# Reshaping a minibinder for glycine cleavage system H protein

The target was glycine cleavage system H protein: MAKVGKYDLPDDLHHHKGHMWARLEGDILVVGLNDFAQQLAGEVSFVELPMEGDEVKQDEVVGTIETGKWVQKVCAPVAGAITEVNTELEDEATLINTDPYGDGWIFKMTISDKSEIGQLMQGEAAVEWLKKEIAEHEPK

The starting minibinder was: QDFLAYLTPYERAAYFHLRDLFENGGAEPEPFDGFDEESRREFFREFEQRMERRARARLRRLAQ

A model of the two together, with the target as the first chain:
């Protein structure tokens, strides 16, 4: 697992500019919020989950993560249809904080256009992107 | 709002928490949330539309 500063950024994931990570498992994407965003947002209070069957476009806001004073958009990293949502987050929303790349996953989806995966950041590009995000957004 | 009656208790809590945050609690957006006043209104309107659509879809499914 790679680190960028004090934040984890797994090497095997695709990363969306809205701080969504995406793991390709067969033909299904698993999507969640990355470590930088969850640390900056703080303790999650509520998660607005998308609905199974929802058809979504790339970059579309499909849900919301709420903390005490912060609102984090949940974006679709690519176009497709929502197949599964993590309803455990309704009982324990802090899984996003404690296990952002594992049990803190938010939704799973199909991929309508696989070329959109190639537009997501991966590897060194994702590392360089996150360095810029840290420099711009981390409290001084 | 009529759709609020069809939200789950969890959804209703999230709805009012978000409404309060935008109306009363958020002085300034965090560095990357990107909200100015127009964006906040648009985001909340779209949020309401999603909540209503999902509440109505859930109600329709339960009626079957």
């Amino acid at each position: 697992m790679a680190k960028v500063g004090k934040y984890d950024l797994p090497d095997d994931l695709h990363h969306h500019k809205g701080h969504m990570w995406a793991r390709l498992e067969g033909d299904i994407l698993v999507v969640g919020l990355n470590d930088f965003a969850q640390q900056l947002a703080g303790e999650v209070s509520f998660v607005e989950l998308p609905m199974e069957g929802d058809e979504v476009k790339q970059d579309e806001v499909v849900g919301t993560i709420e903390t005490g004073k912060w609102v984090q958009k949940v974006c679709a990293p690519v176009a497709g249809a929502i197949t599964e949502v993590n309803t455990e987050l309704e009982d324990e929303a802090t899984l996003i904080n404690t296990d952002p790349y594992g049990d803190g996953w938010i939704f799973k989806m199909t991929i309508s256009d696989k070329s959109e995966i190639g537009q997501l950041m991966q590897g060194e590009a994702a590392v360089e992107w996150l360095k810029k995000e840290i420099a711009e957004h981390e409290p001084k | 709002q009529d759709f609020l009656a069809y939200l789950t208790p969890y959804e209703r809590a999230a709805y009012f928490h978000l409404r309060d945050l935008f109306e009363n609690g958020g002085a300034e957006p965090e560095p990357f949330d990107g909200f100015d006043e127009e964006s906040r209104r648009e985001f909340f309107r779209e949020f309401e539309q999603r909540m209503e659509r999902r509440a109505r879809a859930r109600l329709r499914r339960l009626a079957q």

All structures and binding outcomes described here were computed rather than measured.

## The aromatic residues of helix 2

The first design carried F43M, and predicted affinity worsened. In the binder's second helix, F43 had rested against target T64, V71 and K73. Methionine kept V71 and K73 but no longer reached T64, suggesting that a broad ring covered this patch better than a flexible chain. The starting design remained the current lead.

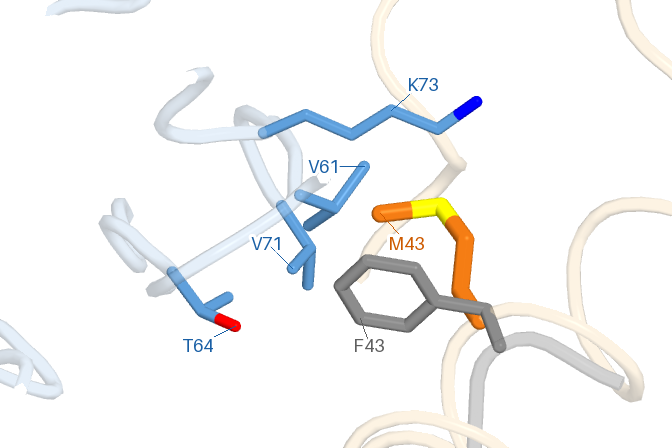
F43M beside target V61, T64, V71 and K73, with the old side chain gray, the new one orange and target residues blue. Only one of the repeated predictions is pictured each time, with dashes for its possible hydrogen bonds; the text counts only contacts that most of the models share.

With F47D, modelled binding dropped sharply. Binder F47, a turn further along, had lain against target E48, and the variant could not be placed reliably on the target. Aspartate probably hurt both by removing the ring's surface and by bringing a negative charge close to another.

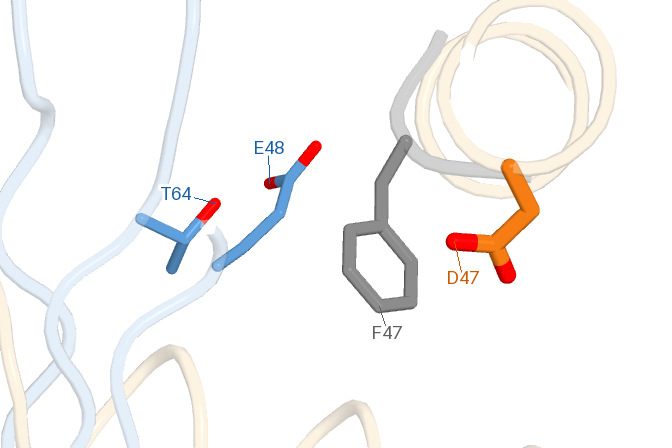
F47D laid onto the earlier pose, near target E48 and T64.

## Helix 1, the loop and the arginines of helix 2

The outcome of H17S+E30K+P31E was a predicted loss of binding. In helix 1, serine kept histidine's hydrogen bond to target E66 but lost its contacts with F46 and T67. In the binder's loop, E31 only grazed target W70, where proline had packed, and K30 found no lasting partner. Reduced packing on the target's aromatic rings may explain the loss.

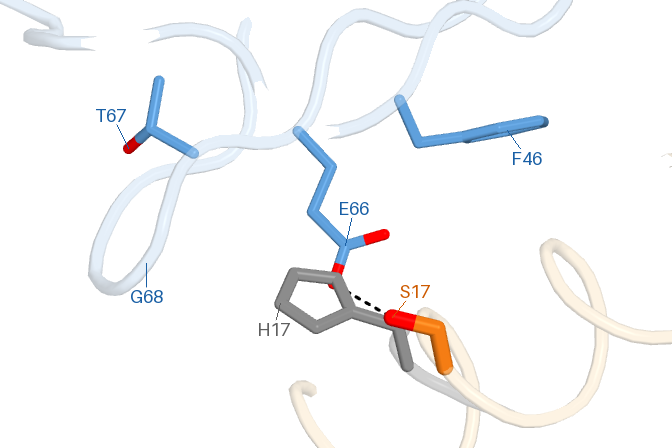
H17S beside target F46, E66, T67 and G68.

The binder was next altered by Y10N+R50Q, and its predicted grip loosened greatly. Binder Y10 had touched target F46 and E90 and hydrogen-bonded to the V47 backbone, while binder R50 had formed a salt bridge with target E48. No dependable bound arrangement emerged. Losing the ring, the charge or both could have been responsible.

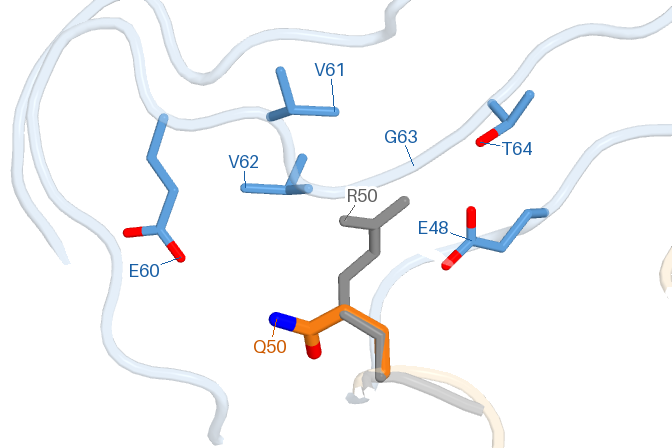
R50Q superimposed on the earlier pose, with target E48, V62 and T64 among the residues shown.

For Y10V+L21F+F32S, computed affinity fell. Binder F32 had nestled among target H19, F36, A37, L40, W70 and H137, whereas the small, polar serine held on to none of them. Valine retained target F46 but lost E90 and the bond to V47, and binder F21 kept target V71 without K69. The missing loop ring was a plausible cause, though all three positions gave something up.

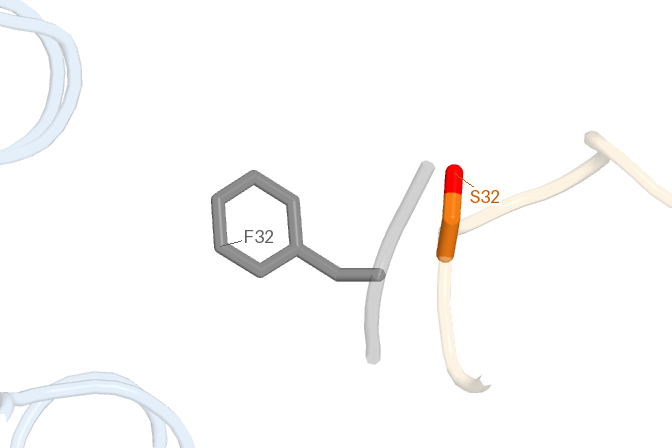
F32S with the old binder laid onto the new pose and no target residue close enough to draw.

When L21N+P31Y was tried, binding dropped in the model. The loop's new tyrosine spread across target G68, K69, W70 and V71 and hydrogen-bonded to E66. Asparagine, however, gave up leucine's packing against target K69 and V71. A richer set of loop contacts did not ensure a better design, perhaps because helix 1 had lost a useful hydrophobic side chain.

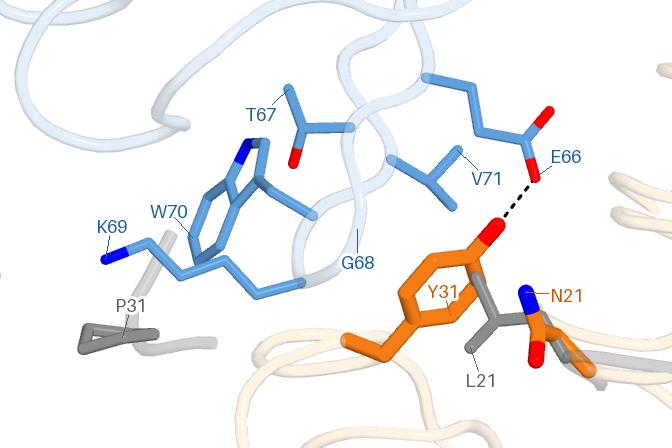
P31Y and L21N near target E66 through V71, with the old binder laid onto the new pose.

The result of L18K+L21F+E30K was a loss of predicted binding. Binder K18 traded leucine's packing on target E66 and V71 for a salt bridge to E66 and a hydrogen bond to T64. Binder F21 again missed target K69, and K30 only brushed the target. The lysine's new bonds may not have repaid the cost of shedding its water, but its effect was not isolated.

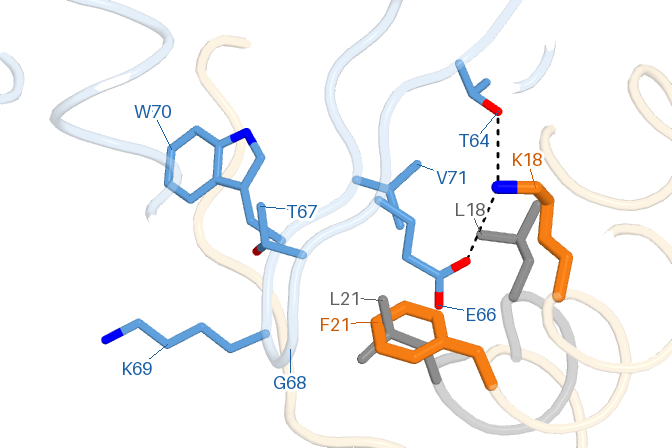
L21F and L18K facing target residues including T64, E66, K69 and V71.

H17K+F32K+R54W altered both helices and the loop, and the expected grip became far looser. The variant had no trustworthy placement. Binder R54 had formed salt bridges with target E48 and D54 and hydrogen bonds to the L49 and V62 backbones, a network tryptophan is poorly equipped to reproduce. The lysines also replaced rings that had touched target F46 and W70, so the damage may have been shared.

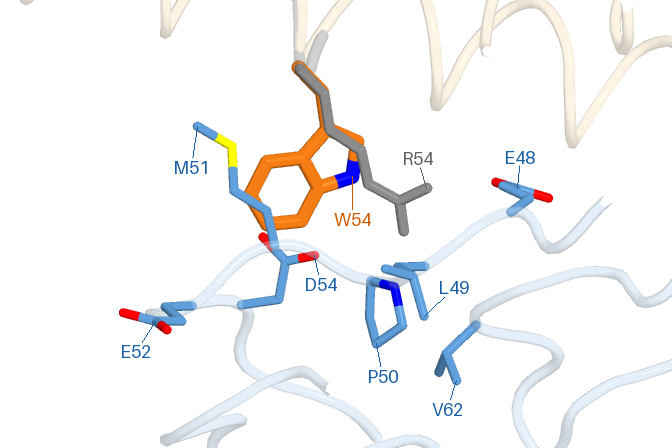
R54W laid onto the earlier pose, near target E48, L49, M51, D54 and V62.

With E30N alone, predicted affinity was about the same. Binder E30 had only skimmed target W70, and asparagine made no persistent contact, consistent with a loop side chain that contributed little. Binder L18 and F22 also slipped off target V71 without an evident penalty. The replacement was not kept.

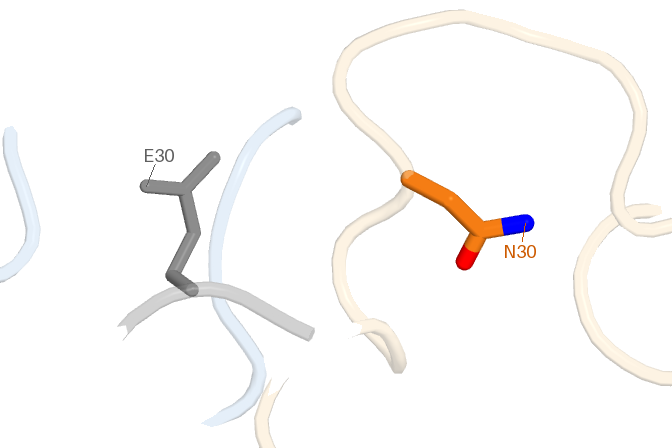
E30N with the old binder overlaid on the new pose and no target residue within drawing distance.

Next came A13V+R50V, and modelled binding fell steeply. Binder A13 had sat against target F46, where a branched valine might be crowded. At binder position 50, valine could not replace arginine's salt bridge to target E48. The bound arrangement became uncertain, as it had when R50 was last replaced, although both designs included another change.

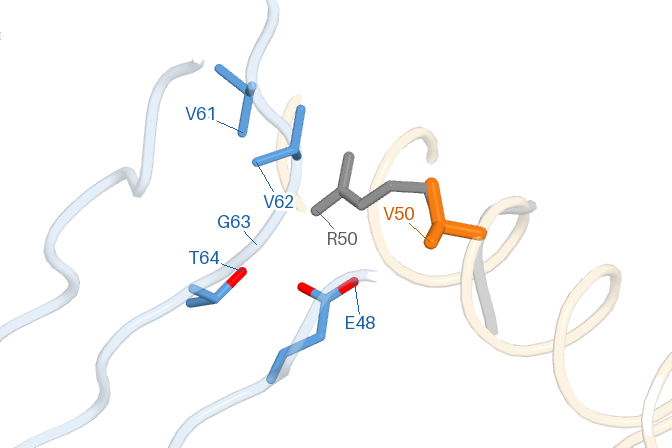
R50V placed on the earlier pose, beside target E48 and V61 through T64.

The outcome of Y10E+F47L+R54E was a large predicted loss of binding. No reliable complex was available to inspect, but the old contacts suggested charge repulsion: binder position 10 had faced target E90, and position 54 had faced target E48 and D54. Both now carried acids themselves, while leucine removed another ring from the interface.

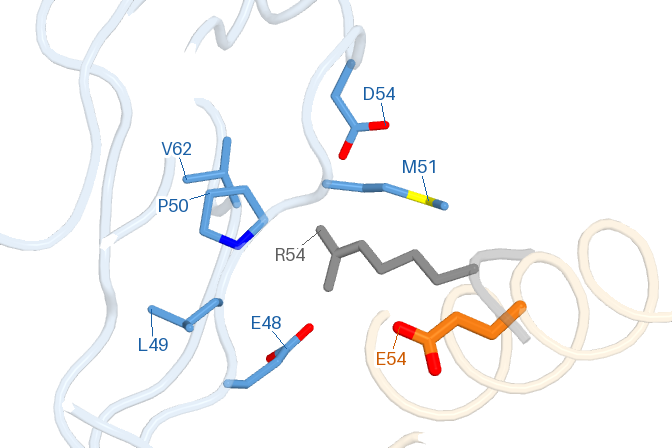
R54E laid onto the earlier pose, near target E48, M51, D54 and V62.

Altering the binder by L18S+R53N also loosened its computed grip greatly, leaving its placement unresolved. Binder L18 had covered target E66 and V71, and binder R53 had paired with target D54. The shorter, neutral replacements probably sacrificed hydrophobic packing on one helix and charge attraction on the other.

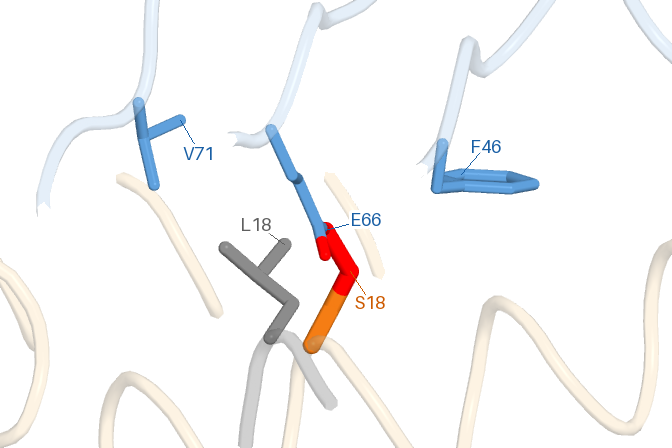
L18S beside target F46, E66 and V71.

## The loop and the surface around target V71

The next design carried E28S, and predicted affinity improved. Neither glutamate nor serine at this loop position held a stable contact with the target, so the contacts did not explain the gain. Removing a negative charge near an acidic target was one possibility. Binder H17 lost its bond to the target T67 backbone, which suggested that bond was dispensable. This design became the current lead.

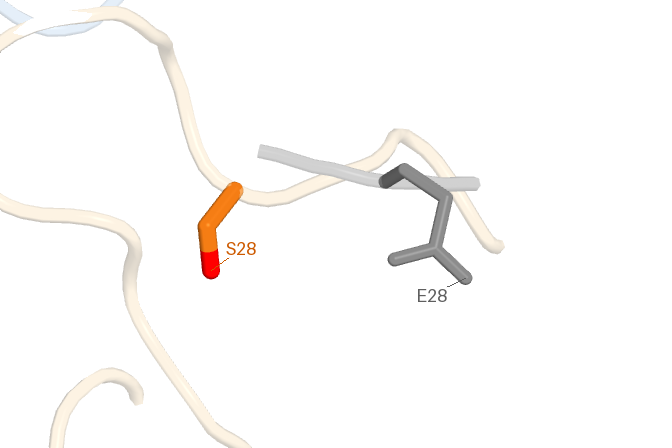
E28S with the old binder laid onto the new pose and no target residue near enough to show.

F22V+R54Y was tried on that new lead, and modelled binding dropped heavily. Valine lost binder F22's contact with target V71. Tyrosine still touched target M51 and hydrogen-bonded to E48, but arginine's salt bridges and backbone bonds were gone. Since the F22 contact had also vanished in the E30N design without evident cost, the arginine looked the likelier cause, though no design isolated it.

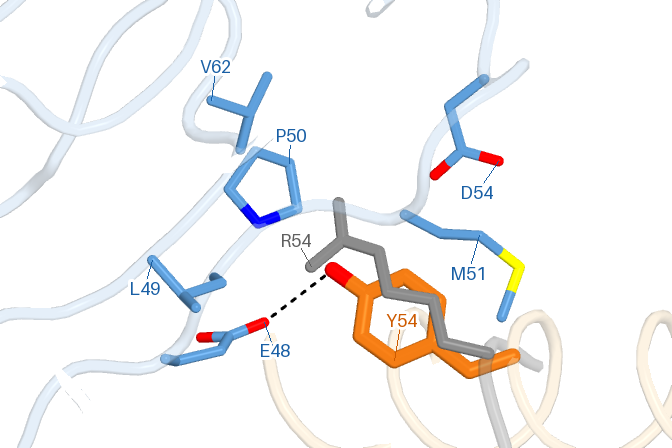
R54Y among target E48, L49, P50, M51, D54 and V62.

A14M+P31L produced a gain in predicted binding. Binder A14 had touched only target F46, while the longer methionine extended along the strand to V47 and E48. In the loop, leucine kept proline's contact with target W70 and added L40. Both offered more nonpolar surface while preserving existing partners, and either may have supplied the benefit. Both joined E28S in the current lead.

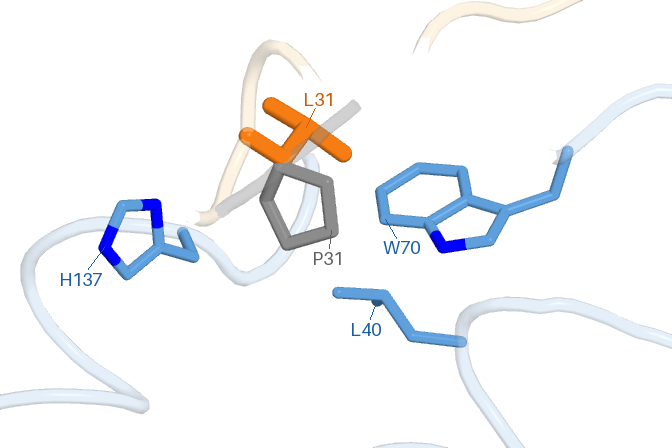
P31L next to target L40, W70 and H137.

The binder was then altered by E30G+G34F+F43Y, and its predicted grip tightened. Binder F34 laid a ring against target V71 and K73, where glycine had made no lasting contact. Binder Y43 kept target T64 and K73, exchanged V71 for V61, and hydrogen-bonded to T64 and the G63 backbone. Binder G30 merely grazed target W70 and H137.

Unlike the earlier methionine, tyrosine preserved the ring at position 43 and added a hydroxyl, which plausibly suited this partly polar strand. The individual contributions could not be separated, and all three replacements passed into the current lead.

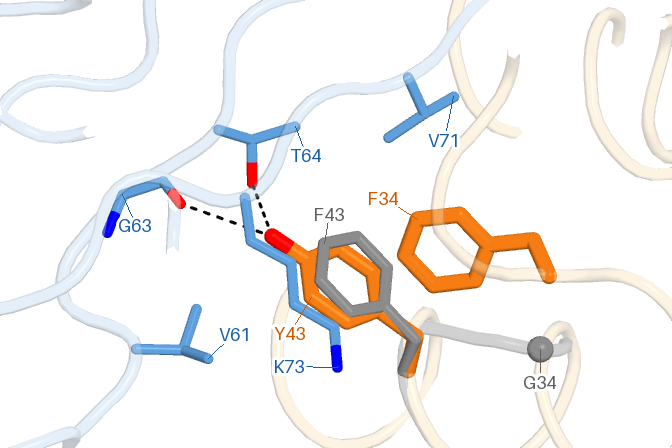
F43Y and G34F with target V61, G63, T64, V71 and K73.

## The charged side chains of target E66 and K73

With H17R, computed affinity worsened. Arginine kept histidine's packing against target F46 and E66 and turned the hydrogen bond to E66 into a salt bridge. Next door, however, binder L18 lost its backbone bond with target E66 and its contact with V71. The longer side chain may have disturbed the local fit, and histidine was retained.

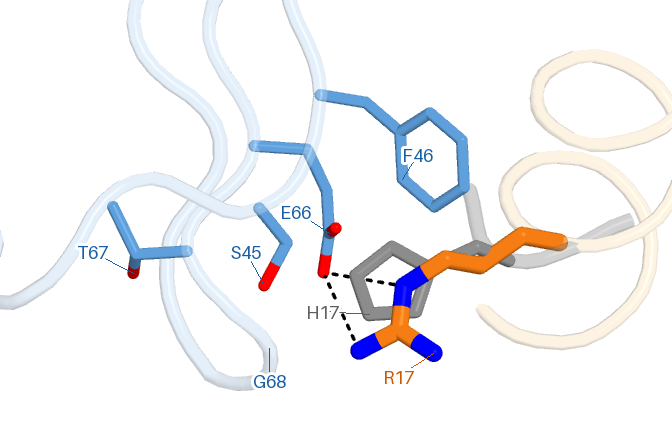
H17R near target S45, F46, E66, T67 and G68.

When D33E was tried, modelled binding held roughly steady. Aspartate and glutamate at this loop position each formed a salt bridge with target K73, suggesting that the pairing tolerated a little extra length. The current lead kept D33.

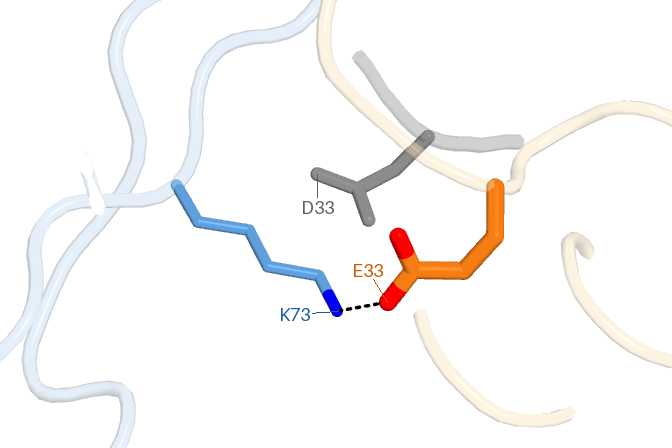
D33E beside target K73.

## The interface as a whole

The best design combined A14M+E28S+E30G+P31L+G34F+F43Y. It was predicted to bind far better than the starting minibinder, with a confidently modelled interface.

Its sequence was: QDFLAYLTPYERAMYFHLRDLFENGGASPGLFDFFDEESRREYFREFEQRMERRARARLRRLAQ

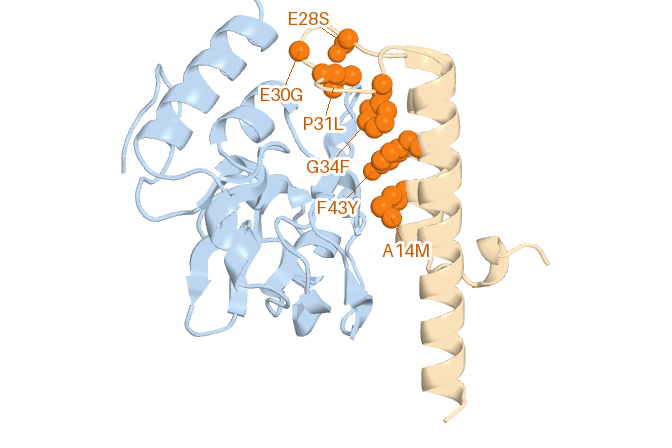
The final complex, with the target pale blue, the binder pale orange and side chains that differ from the start as orange spheres.

On the binder's helix 2, the predictions favored arginines at 50, 53 and 54 facing target E48 and D54, with R54 also bonding to the target backbone. Every design that replaced one of them fared far worse, though always alongside other changes. The same helix did best with rings: F47 against target E48, and Y43 both packing and hydrogen-bonding around target T64.

On helix 1, the favored design surrounded target F46 with aromatic Y10, small A13, long nonpolar M14 and H17, whose compact ring was preferred to arginine beside target E66. Hydrophobic L18, L21 and F22 covered target V71.

In the binder's loop, the predictions favored small residues at 28 and 30, leucine at 31 against target W70, and phenylalanine at 34 against target V71 and K73. Either acid served at 33. Loop contacts were changeable: by the end, binder S28 touched target W70, and binder F32 had left its original neighbors for target Q72.

The predictions argued against placing acids opposite the target's acidic patch, shrinking interface rings, or trading hydrophobic packing for polar side chains, even where a new salt bridge formed. They favored keeping the arginines in place and extending the packing around them.